# A minibinder against kinesin light chain

A methionine sits at the heart of this site on kinesin light chain from sordariomyceta, on a mostly helical surface that mixes greasy and charged side chains. Our binder is a small protein with three helices.

The target sequence: MKLGADYPSMLISMANLASTYRNQGRWKDAEELEVQVMETSKMKLGVDHPSTLTSMANLALTFSNQGRWKDAEELQVQVMETRKTKLGADHPDTLTSMANLASTYRNQGQCKDAKELQVQVMETSKTERERDVFNAQRARGAPASRGACGVQKTI

The starting binder: SMKEKILEKAREIGEKKGLDISEYTDVDDEELLASVLKVSSEVSRDIAGVLLIAMAQVVREEAQ

Folding the sequences together gives this model.
């Protein structure tokens, strides 16, 4: 087989290597691979393809790990809106995208936006989804009721 | 050829990273593909990353 004809396996290998780099804290190396996966997926499969959306979500995670919240938000909004349109608001992948975006809003201090998404996730899904997001925050030692958005404690 | 384009880009990327890809310049297409898809060590992993980036760039250029 020709090298160019096996691009799906290439993309999978790149995504796996990027995940390994993220686990090692090598955010720049992960980002470099993830950009290539996203760009190649967009060209070969289209911007709305599930694999392309996954690549965008992975790159957003890498941006989040670098504290690049605005860059993460840009990708996460696109992924969430596309999944909402293609899969529906109740789909687990859409709910995951909403939770990820809510976390990004929380880290930016956009508490109203984060709460609005969290309410939608709660109303559509069981508390297990919301607990997974909050458990990750709690595992870092933060008080359960306070994240970056503790300023709005009376409303 | 596609292999030659990939190796040219990979050499350039590798030089920026201080990585040598010369081990892969004389392998055939199937062996090159198998090497980059089968990541097994940190050193091999970093070189595989360079080769995969180069391959992705060439795949997009050939599609244009």
């Amino acid at each position: 087989m020709k090298l160019g004809a096996d691009y799906p396996s290439m993309l999978i290998s790149m995504a796996n290597l990027a995940s390994t780099y993220r686990n090692q804290g090598r955010w720049k190396d992960a980002e470099e691979l993830e950009v290539q996966v996203m760009e190649t997926s967009k060209m070969k499969l289209g911007v709305d393809h599930p694999s392309t959306l996954t690549s965008m979500a992975n790159l957003a995670l890498t941006f989040s790990n670098q504290g690049r919240w605005k860059d993460a938000e840009e990708l996460q909004v696109q992924v969430m809106e596309t999944r909402k349109t293609k899969l529906g608001a109740d789909h687990p992948d859409t709910l995951t995208s909403m939770a990820n975006l809510a976390s990004t809003y929380r880290n930016q201090g956009q508490c109203k936006d984060a709460k609005e998404l969290q309410v939608q996730v709660m109303e559509t899904s069981k508390t297990e989804r919301e607990r997974d997001v909050f458990n990750a925050q709690r595992a870092r030692g933060a008080p359960a009721s306070r994240g970056a958005c503790g300023v709005q404690k009376t409303i | 050829s596609m292999k030659e384009k990939i190796l040219e880009k990979a050499r350039e990327i590798g030089e920026k990273k201080g990585l040598d890809i010369s081990e892969y310049t004389d392998v055939d297409d199937e062996e090159l593909l198998a090497s980059v898809l089968k990541v097994s060590s940190e050193v091999s992993r970093d070189i595989a990353g360079v080769l995969l980036i180069a391959m992705a760039q060439v795949v997009r250029e050939e599609a244009q």

That methionine is the target's Met10, and the binder's third helix lies across it. Every structure and change in binding here is a computer prediction, not a measurement. Mutations always refer to the binder, and each design is compared with the working design, the best so far.

## The central surface and the Leu3 end

If the binder carried p.Lys17Phe + p.Ile53Ser, would its predicted binding get stronger? No, it would weaken greatly. Lys17 in the first helix forms salt bridges with the target's Asp29 and Glu32, while Ile53 in the third packs against the target's Glu32, Leu33 and Gln36. The variant has no reliable modelled placement, so we can only suspect the lost charge, the lost bulk, or both.

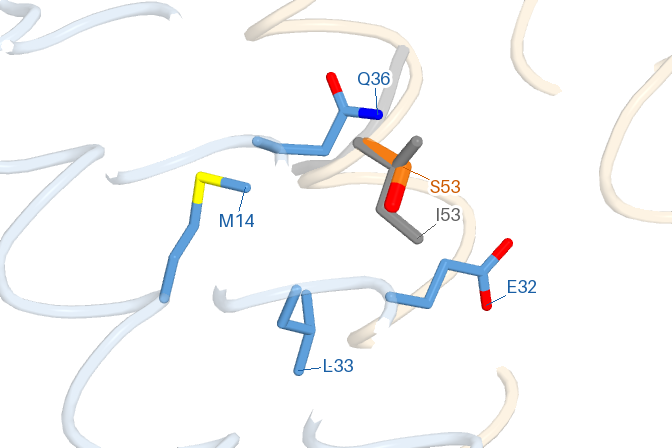
The p.Ile53Ser variant is laid onto the earlier pose near target Glu32, Leu33 and Gln36, with the old side chain gray, the new orange and the target's residues blue. These views use one predicted model apiece and draw its polar contacts as dashes; the description keeps to bonds found in a majority of the models.

What verdict describes the predicted effect of p.Glu30Asp + p.Ala34Ser + p.Leu52Met? Improvement. In the loop, Asp30 hydrogen-bonds to the backbone of the target's Met1, which glutamate only grazed. Position 34 makes no lasting contact either way. Met52 meets the target's Met10, Ser13 and Met14, as leucine did, and its flexibility may suit them better. The credit cannot be divided, and all three enter the working design.

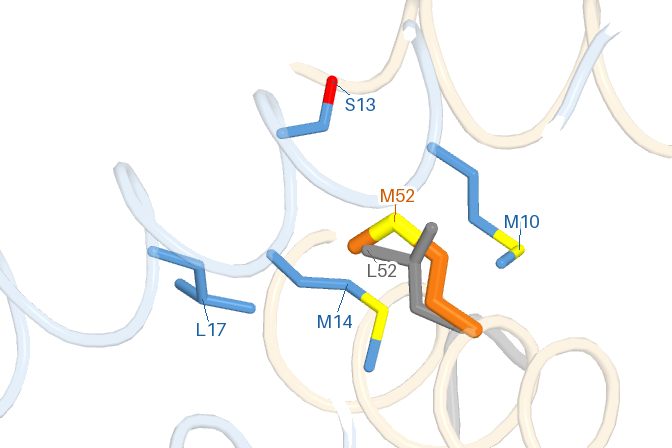
Here p.Leu52Met is shown with target Met10, Ser13, Met14 and Leu17.

Is the computed effect of p.Ile6Phe + p.Leu33Thr on affinity positive, negative or null? Strongly positive, and both are carried forward. Position 6 loses its touch on the target's Met1. In the second helix, Leu33 only packed against the target's Asp6 and Met10, whereas Thr33 stays against Asp6 and hydrogen-bonds to the target's Leu3 backbone. The binder's Ser34 now bonds to Asp6 too, though Asp30 loses its bond. Small hydroxyl side chains seem to suit this spot.

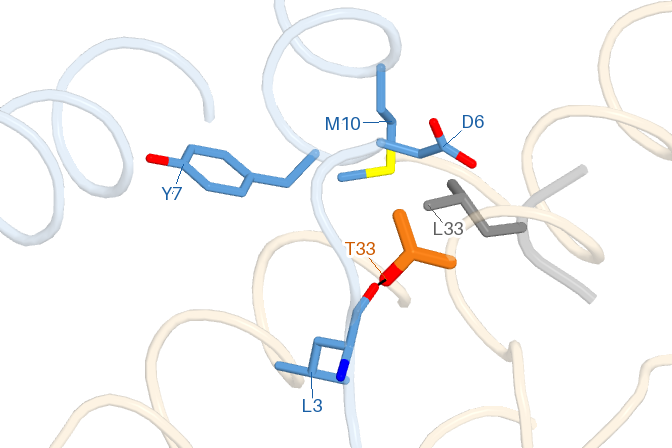
For p.Leu33Thr, the old binder is laid onto the new pose beside target Leu3, Asp6, Tyr7 and Met10.

## Around the target's Tyr21

Would p.Ser34Arg + p.Asp46Tyr be expected to help or hurt the interaction? Hurt, badly. Ser34 bonded to the target's Asp6, and Asp46, in the third helix, bonded to the target's Tyr21 and paired with its Arg26. No trustworthy complex emerges, perhaps because two short polar anchors become bulky at once.

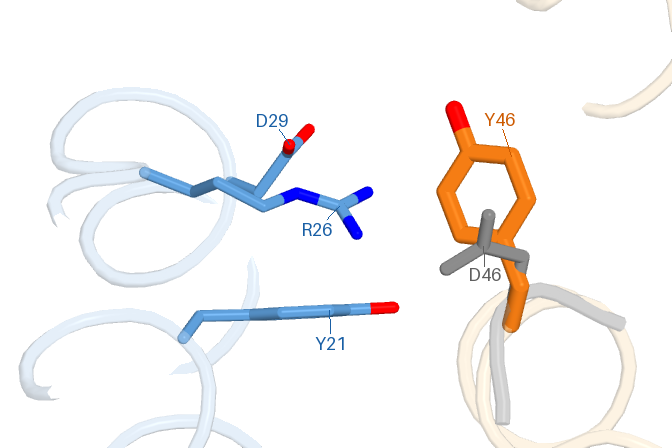
The p.Asp46Tyr variant is laid onto the earlier pose near target Tyr21, Arg26 and Asp29.

Does the p.Arg45Asp + p.Gly49Ala variant hold the target more tightly in the model? Seemingly yes. Arg45 lay against the target's Leu17 and Thr20; Asp45 keeps Leu17 and bonds through its backbone to the target's Tyr21. Gly49 hardly reached the target, but Ala49 packs against its Tyr21 and Leu33. The methyl plausibly fills a hollow and steadies the helix, though neither mutation is tested alone. Both join the working design.

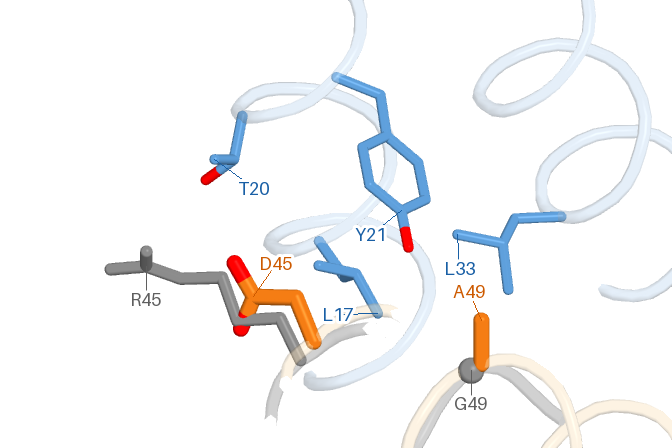
The pair p.Arg45Asp + p.Gly49Ala appears with target Leu17, Thr20, Tyr21 and Leu33.

## Along the third helix and its neighbours

With p.Lys17Tyr + p.Arg60Lys, would predicted binding get stronger? No, it would weaken sharply. Tyr17 trades the salt bridges for a hydrogen bond to the target's Glu32. Arg60, late in the third helix, bonded to the target's Thr40 and to both side chain and backbone of its Gln36. Lys60 loses those bonds, although it pairs with the target's Glu39. Lysine's single amine probably cannot replace arginine's broad, branched tip.

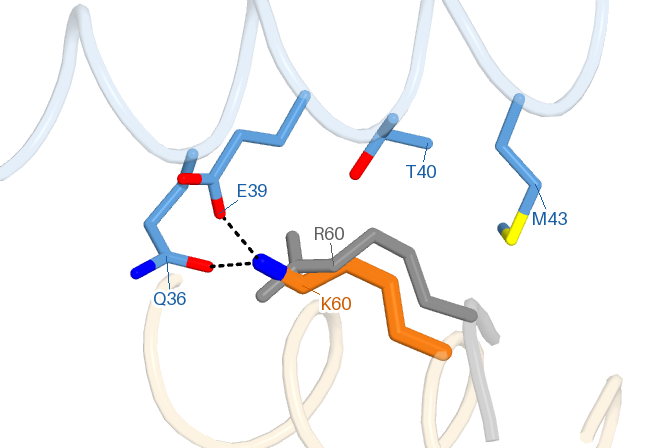
This view shows p.Arg60Lys with target Gln36, Glu39, Thr40 and Met43.

What is predicted for p.Ala49Met + p.Met52Trp? Decline. Both keep their partners and reach further, Met49 to the target's Asp29 and Glu32, Trp52 to its Leu17. Yet the binder's Thr33 leaves the target's Met10, and its Leu37 leaves the target's Ser9. The extra bulk may prop the second helix away.

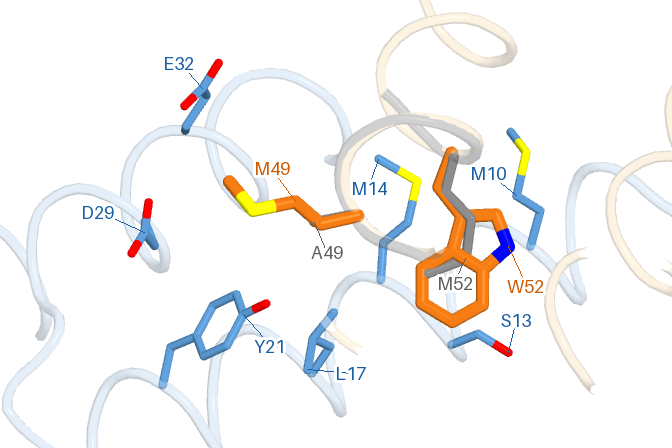
The pair p.Ala49Met + p.Met52Trp is drawn with target Met10, Ser13, Met14, Leu17, Tyr21, Asp29 and Glu32.

Is the modelled effect of p.Lys17Tyr + p.Leu37Val + p.Arg60Lys positive, negative or null? Negative, though less so than without the valine. Tyr17 again forfeits the salt bridges, and the shorter Val37 keeps the target's Met10 but not its Ser9. This time Lys60 retains a bond to the target's Gln36, which may soften the loss. The contacts do not reveal how valine would bring that about.

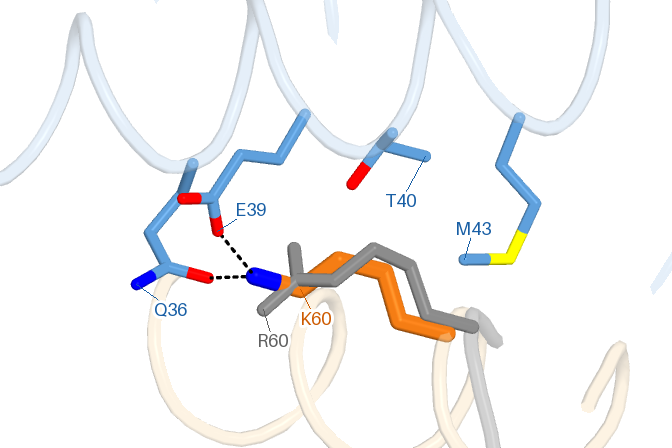
Here p.Arg60Lys sits beside target Gln36, Glu39, Thr40 and Met43.

Would p.Ala56Gly + p.Gln57Asn help or hurt predicted binding? Hurt, by a wide margin. Asn57 bonds to the target's Gln36, which glutamine merely brushed, but Gly56 gives up alanine's packing on the target's Met14. The binder's Arg60 also loses its bond to the Gln36 backbone. Glycine likely leaves a gap and loosens the helix.

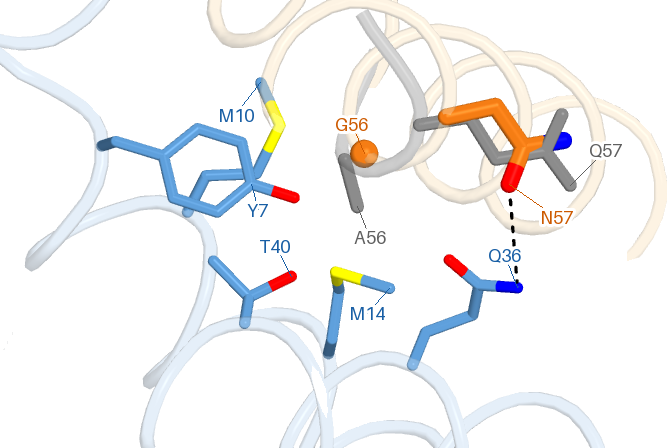
The pair p.Ala56Gly + p.Gln57Asn is shown with target Tyr7, Met10, Met14, Gln36 and Thr40.

## The polar anchors

Does p.Thr33Val + p.Asp46Pro + p.Arg60His give a tighter modelled grip? Seemingly not; it loosens greatly. Valine has threonine's shape but no hydroxyl, and the bond to the target's Leu3 backbone goes. Pro46 loses the links to the target's Tyr21 and Arg26, and His60 keeps only packing on its Met43. With three anchors gone together, we cannot single one out.

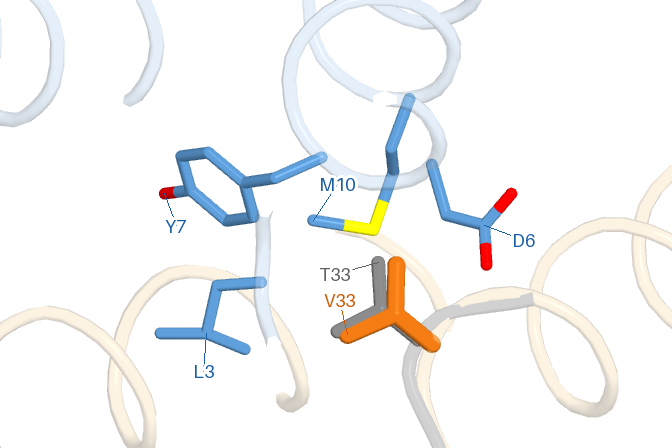
This close-up shows p.Thr33Val with target Leu3, Asp6, Tyr7 and Met10.

If the binder carried p.Leu32Val + p.Asp46Trp + p.Val59Tyr, would computed binding strengthen? No, it would fall steeply. Val32 no longer reaches the target's Leu3, and Trp46 abandons aspartate's bonds to the target's Tyr21 and Arg26. Tyr59 keeps valine's contacts with the target's Tyr7 and Lys44, adding packing on its Thr40 and a hydrogen bond to Lys44, apparently too little to compensate.

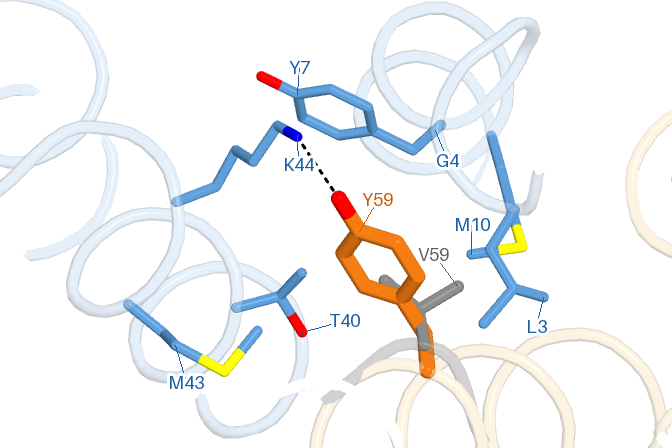
Here p.Val59Tyr appears among target Leu3, Tyr7, Met10, Thr40, Met43 and Lys44.

Which word sums up the prediction for p.Lys17Glu + p.Asp30Glu? Decline, and a large one. Position 30 has no stable contact before or after. Glu17, however, puts a negative charge beside the target's Asp29 and Glu32, where lysine made salt bridges. Attraction turned to repulsion is the likeliest explanation.

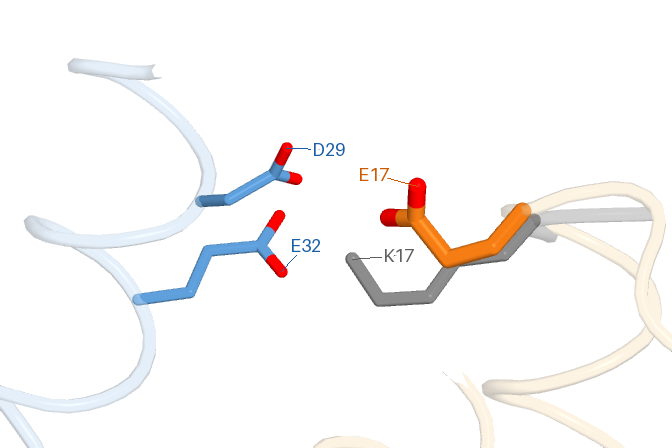
The mutation p.Lys17Glu is drawn beside target Asp29 and Glu32.

Is the predicted effect of p.Asp45Gln + p.Val58Ala + p.Arg60His positive, negative or null? Negative. Gln45 keeps aspartate's contacts, adding packing on the target's Tyr21 and a bond to its Gln24. Ala58 loses a faint touch on the target's Leu3. His60 bonds to the target's Thr40 but loses arginine's hold on its Gln36 and Met43, which may outweigh the gains.

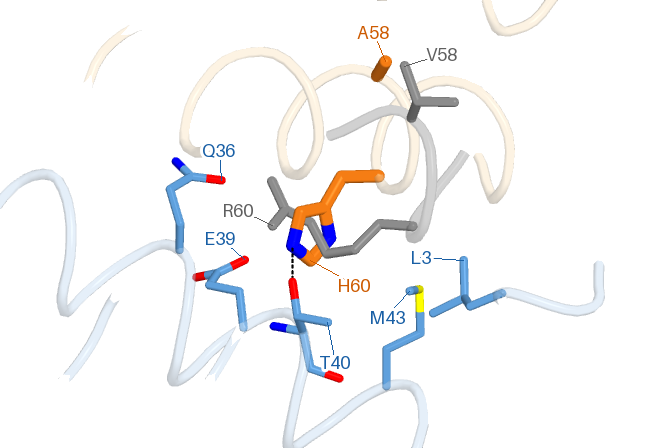
The mutations p.Val58Ala + p.Arg60His are shown with target Leu3, Gln36, Glu39, Thr40 and Met43.

## The middle of the interface

Would p.Lys17Tyr + p.Met52Ile be expected to help or hurt? Hurt, severely. Tyr17 again offers the target's Glu32 a hydrogen bond in place of the salt bridges. Ile52 keeps the target's Met14 but loses its Met10 and Ser13, and the binder's Thr33 loses its bond to the target's Leu3. Branching next to the backbone may cost the reach that leucine, methionine and tryptophan all have.

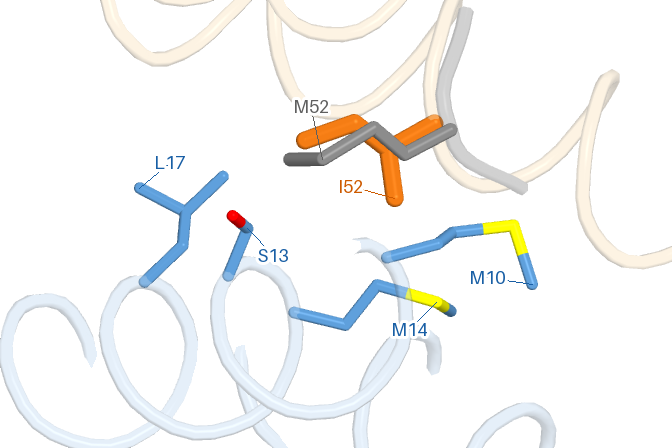
This view shows p.Met52Ile with target Met10, Ser13, Met14 and Leu17.

Does p.Ile53Gln + p.Arg60Gly + p.Glu62Val hold on more tightly in the model? Seemingly not; the grip is far looser. Gln53 keeps the target's Leu33 but loses its Glu32 and Gln36. Gly60 sheds all of arginine's hydrogen bonds, while Val62 rests on the target's Leu3 as glutamate did. Losing both holds on Gln36 is a plausible cause.

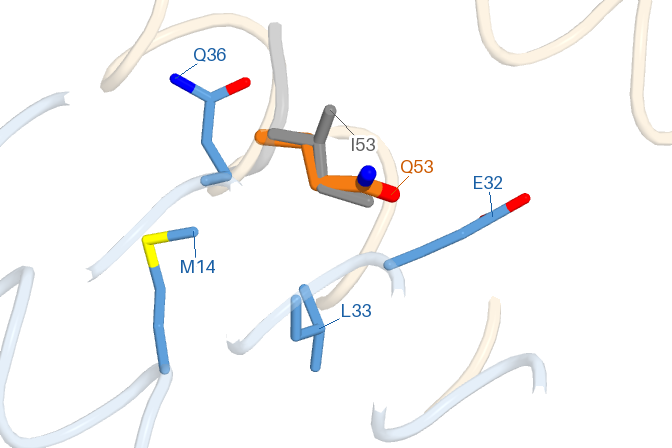
Here p.Ile53Gln lies near target Met14, Glu32, Leu33 and Gln36.

With p.Ala48Gly + p.Ala49Ile, would predicted binding get stronger? No, it would be much weaker. Gly48 loses a slight touch on the target's Leu17. Ile49 keeps the target's Tyr21 but swaps its Leu33 for Asp29, and farther off, the binder's Thr33 and Ser34 lose their hydrogen bonds. As with methionine, bulk at 49 may shift the binder, though glycine could also weaken the helix.

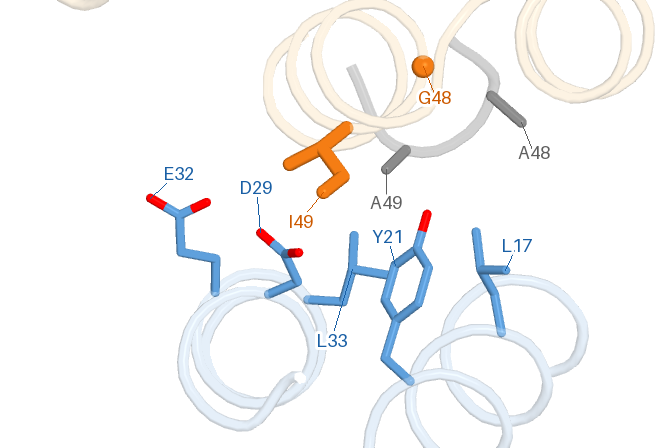
The pair p.Ala48Gly + p.Ala49Ile appears with target Leu17, Tyr21, Asp29, Glu32 and Leu33.

## What the target asks of a binder

The best design carries p.Ile6Phe + p.Glu30Asp + p.Leu33Thr + p.Ala34Ser + p.Arg45Asp + p.Gly49Ala + p.Leu52Met. It is predicted to bind far better than the start, with a confidently modelled interface.

Its sequence: SMKEKFLEKAREIGEKKGLDISEYTDVDDDELTSSVLKVSSEVSDDIAAVLMIAMAQVVREEAQ

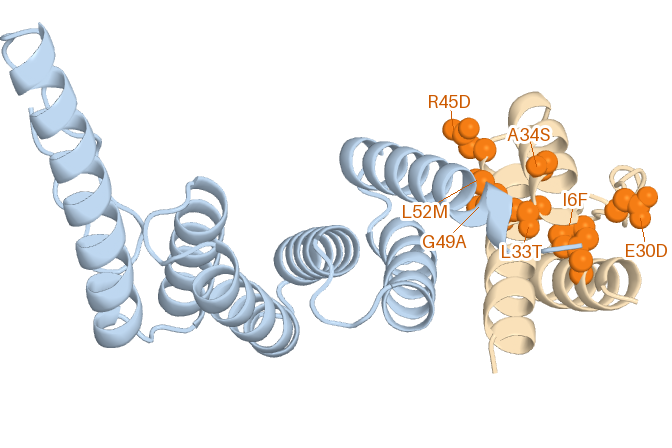
The whole final complex shows the target in pale blue, the binder in pale orange and side chains that differ from the start as orange spheres.

Because mutations came in groups, each preference is an inference. In the middle, the predictions favor snug nonpolar packing from the binder: methionine at 52 across the target's Met10 and Met14, isoleucine at 53, and alanine at 49 and 56.

Around that core, they favor well-matched polar anchors. The binder's Lys17 faces the target's Asp29 and Glu32, its Asp46 meets the target's Tyr21 and Arg26, and its Arg60 holds the target's Gln36 and Thr40. Small hydroxyl side chains at binder positions 33 and 34 engage the target's Leu3 backbone and Asp6.

The predictions argue against acid or aromatic residues at binder position 17, replacing Asp46 or Arg60, bulk at 49, and new glycines in the third helix. An extra contact seldom appears to repay the loss of an anchor.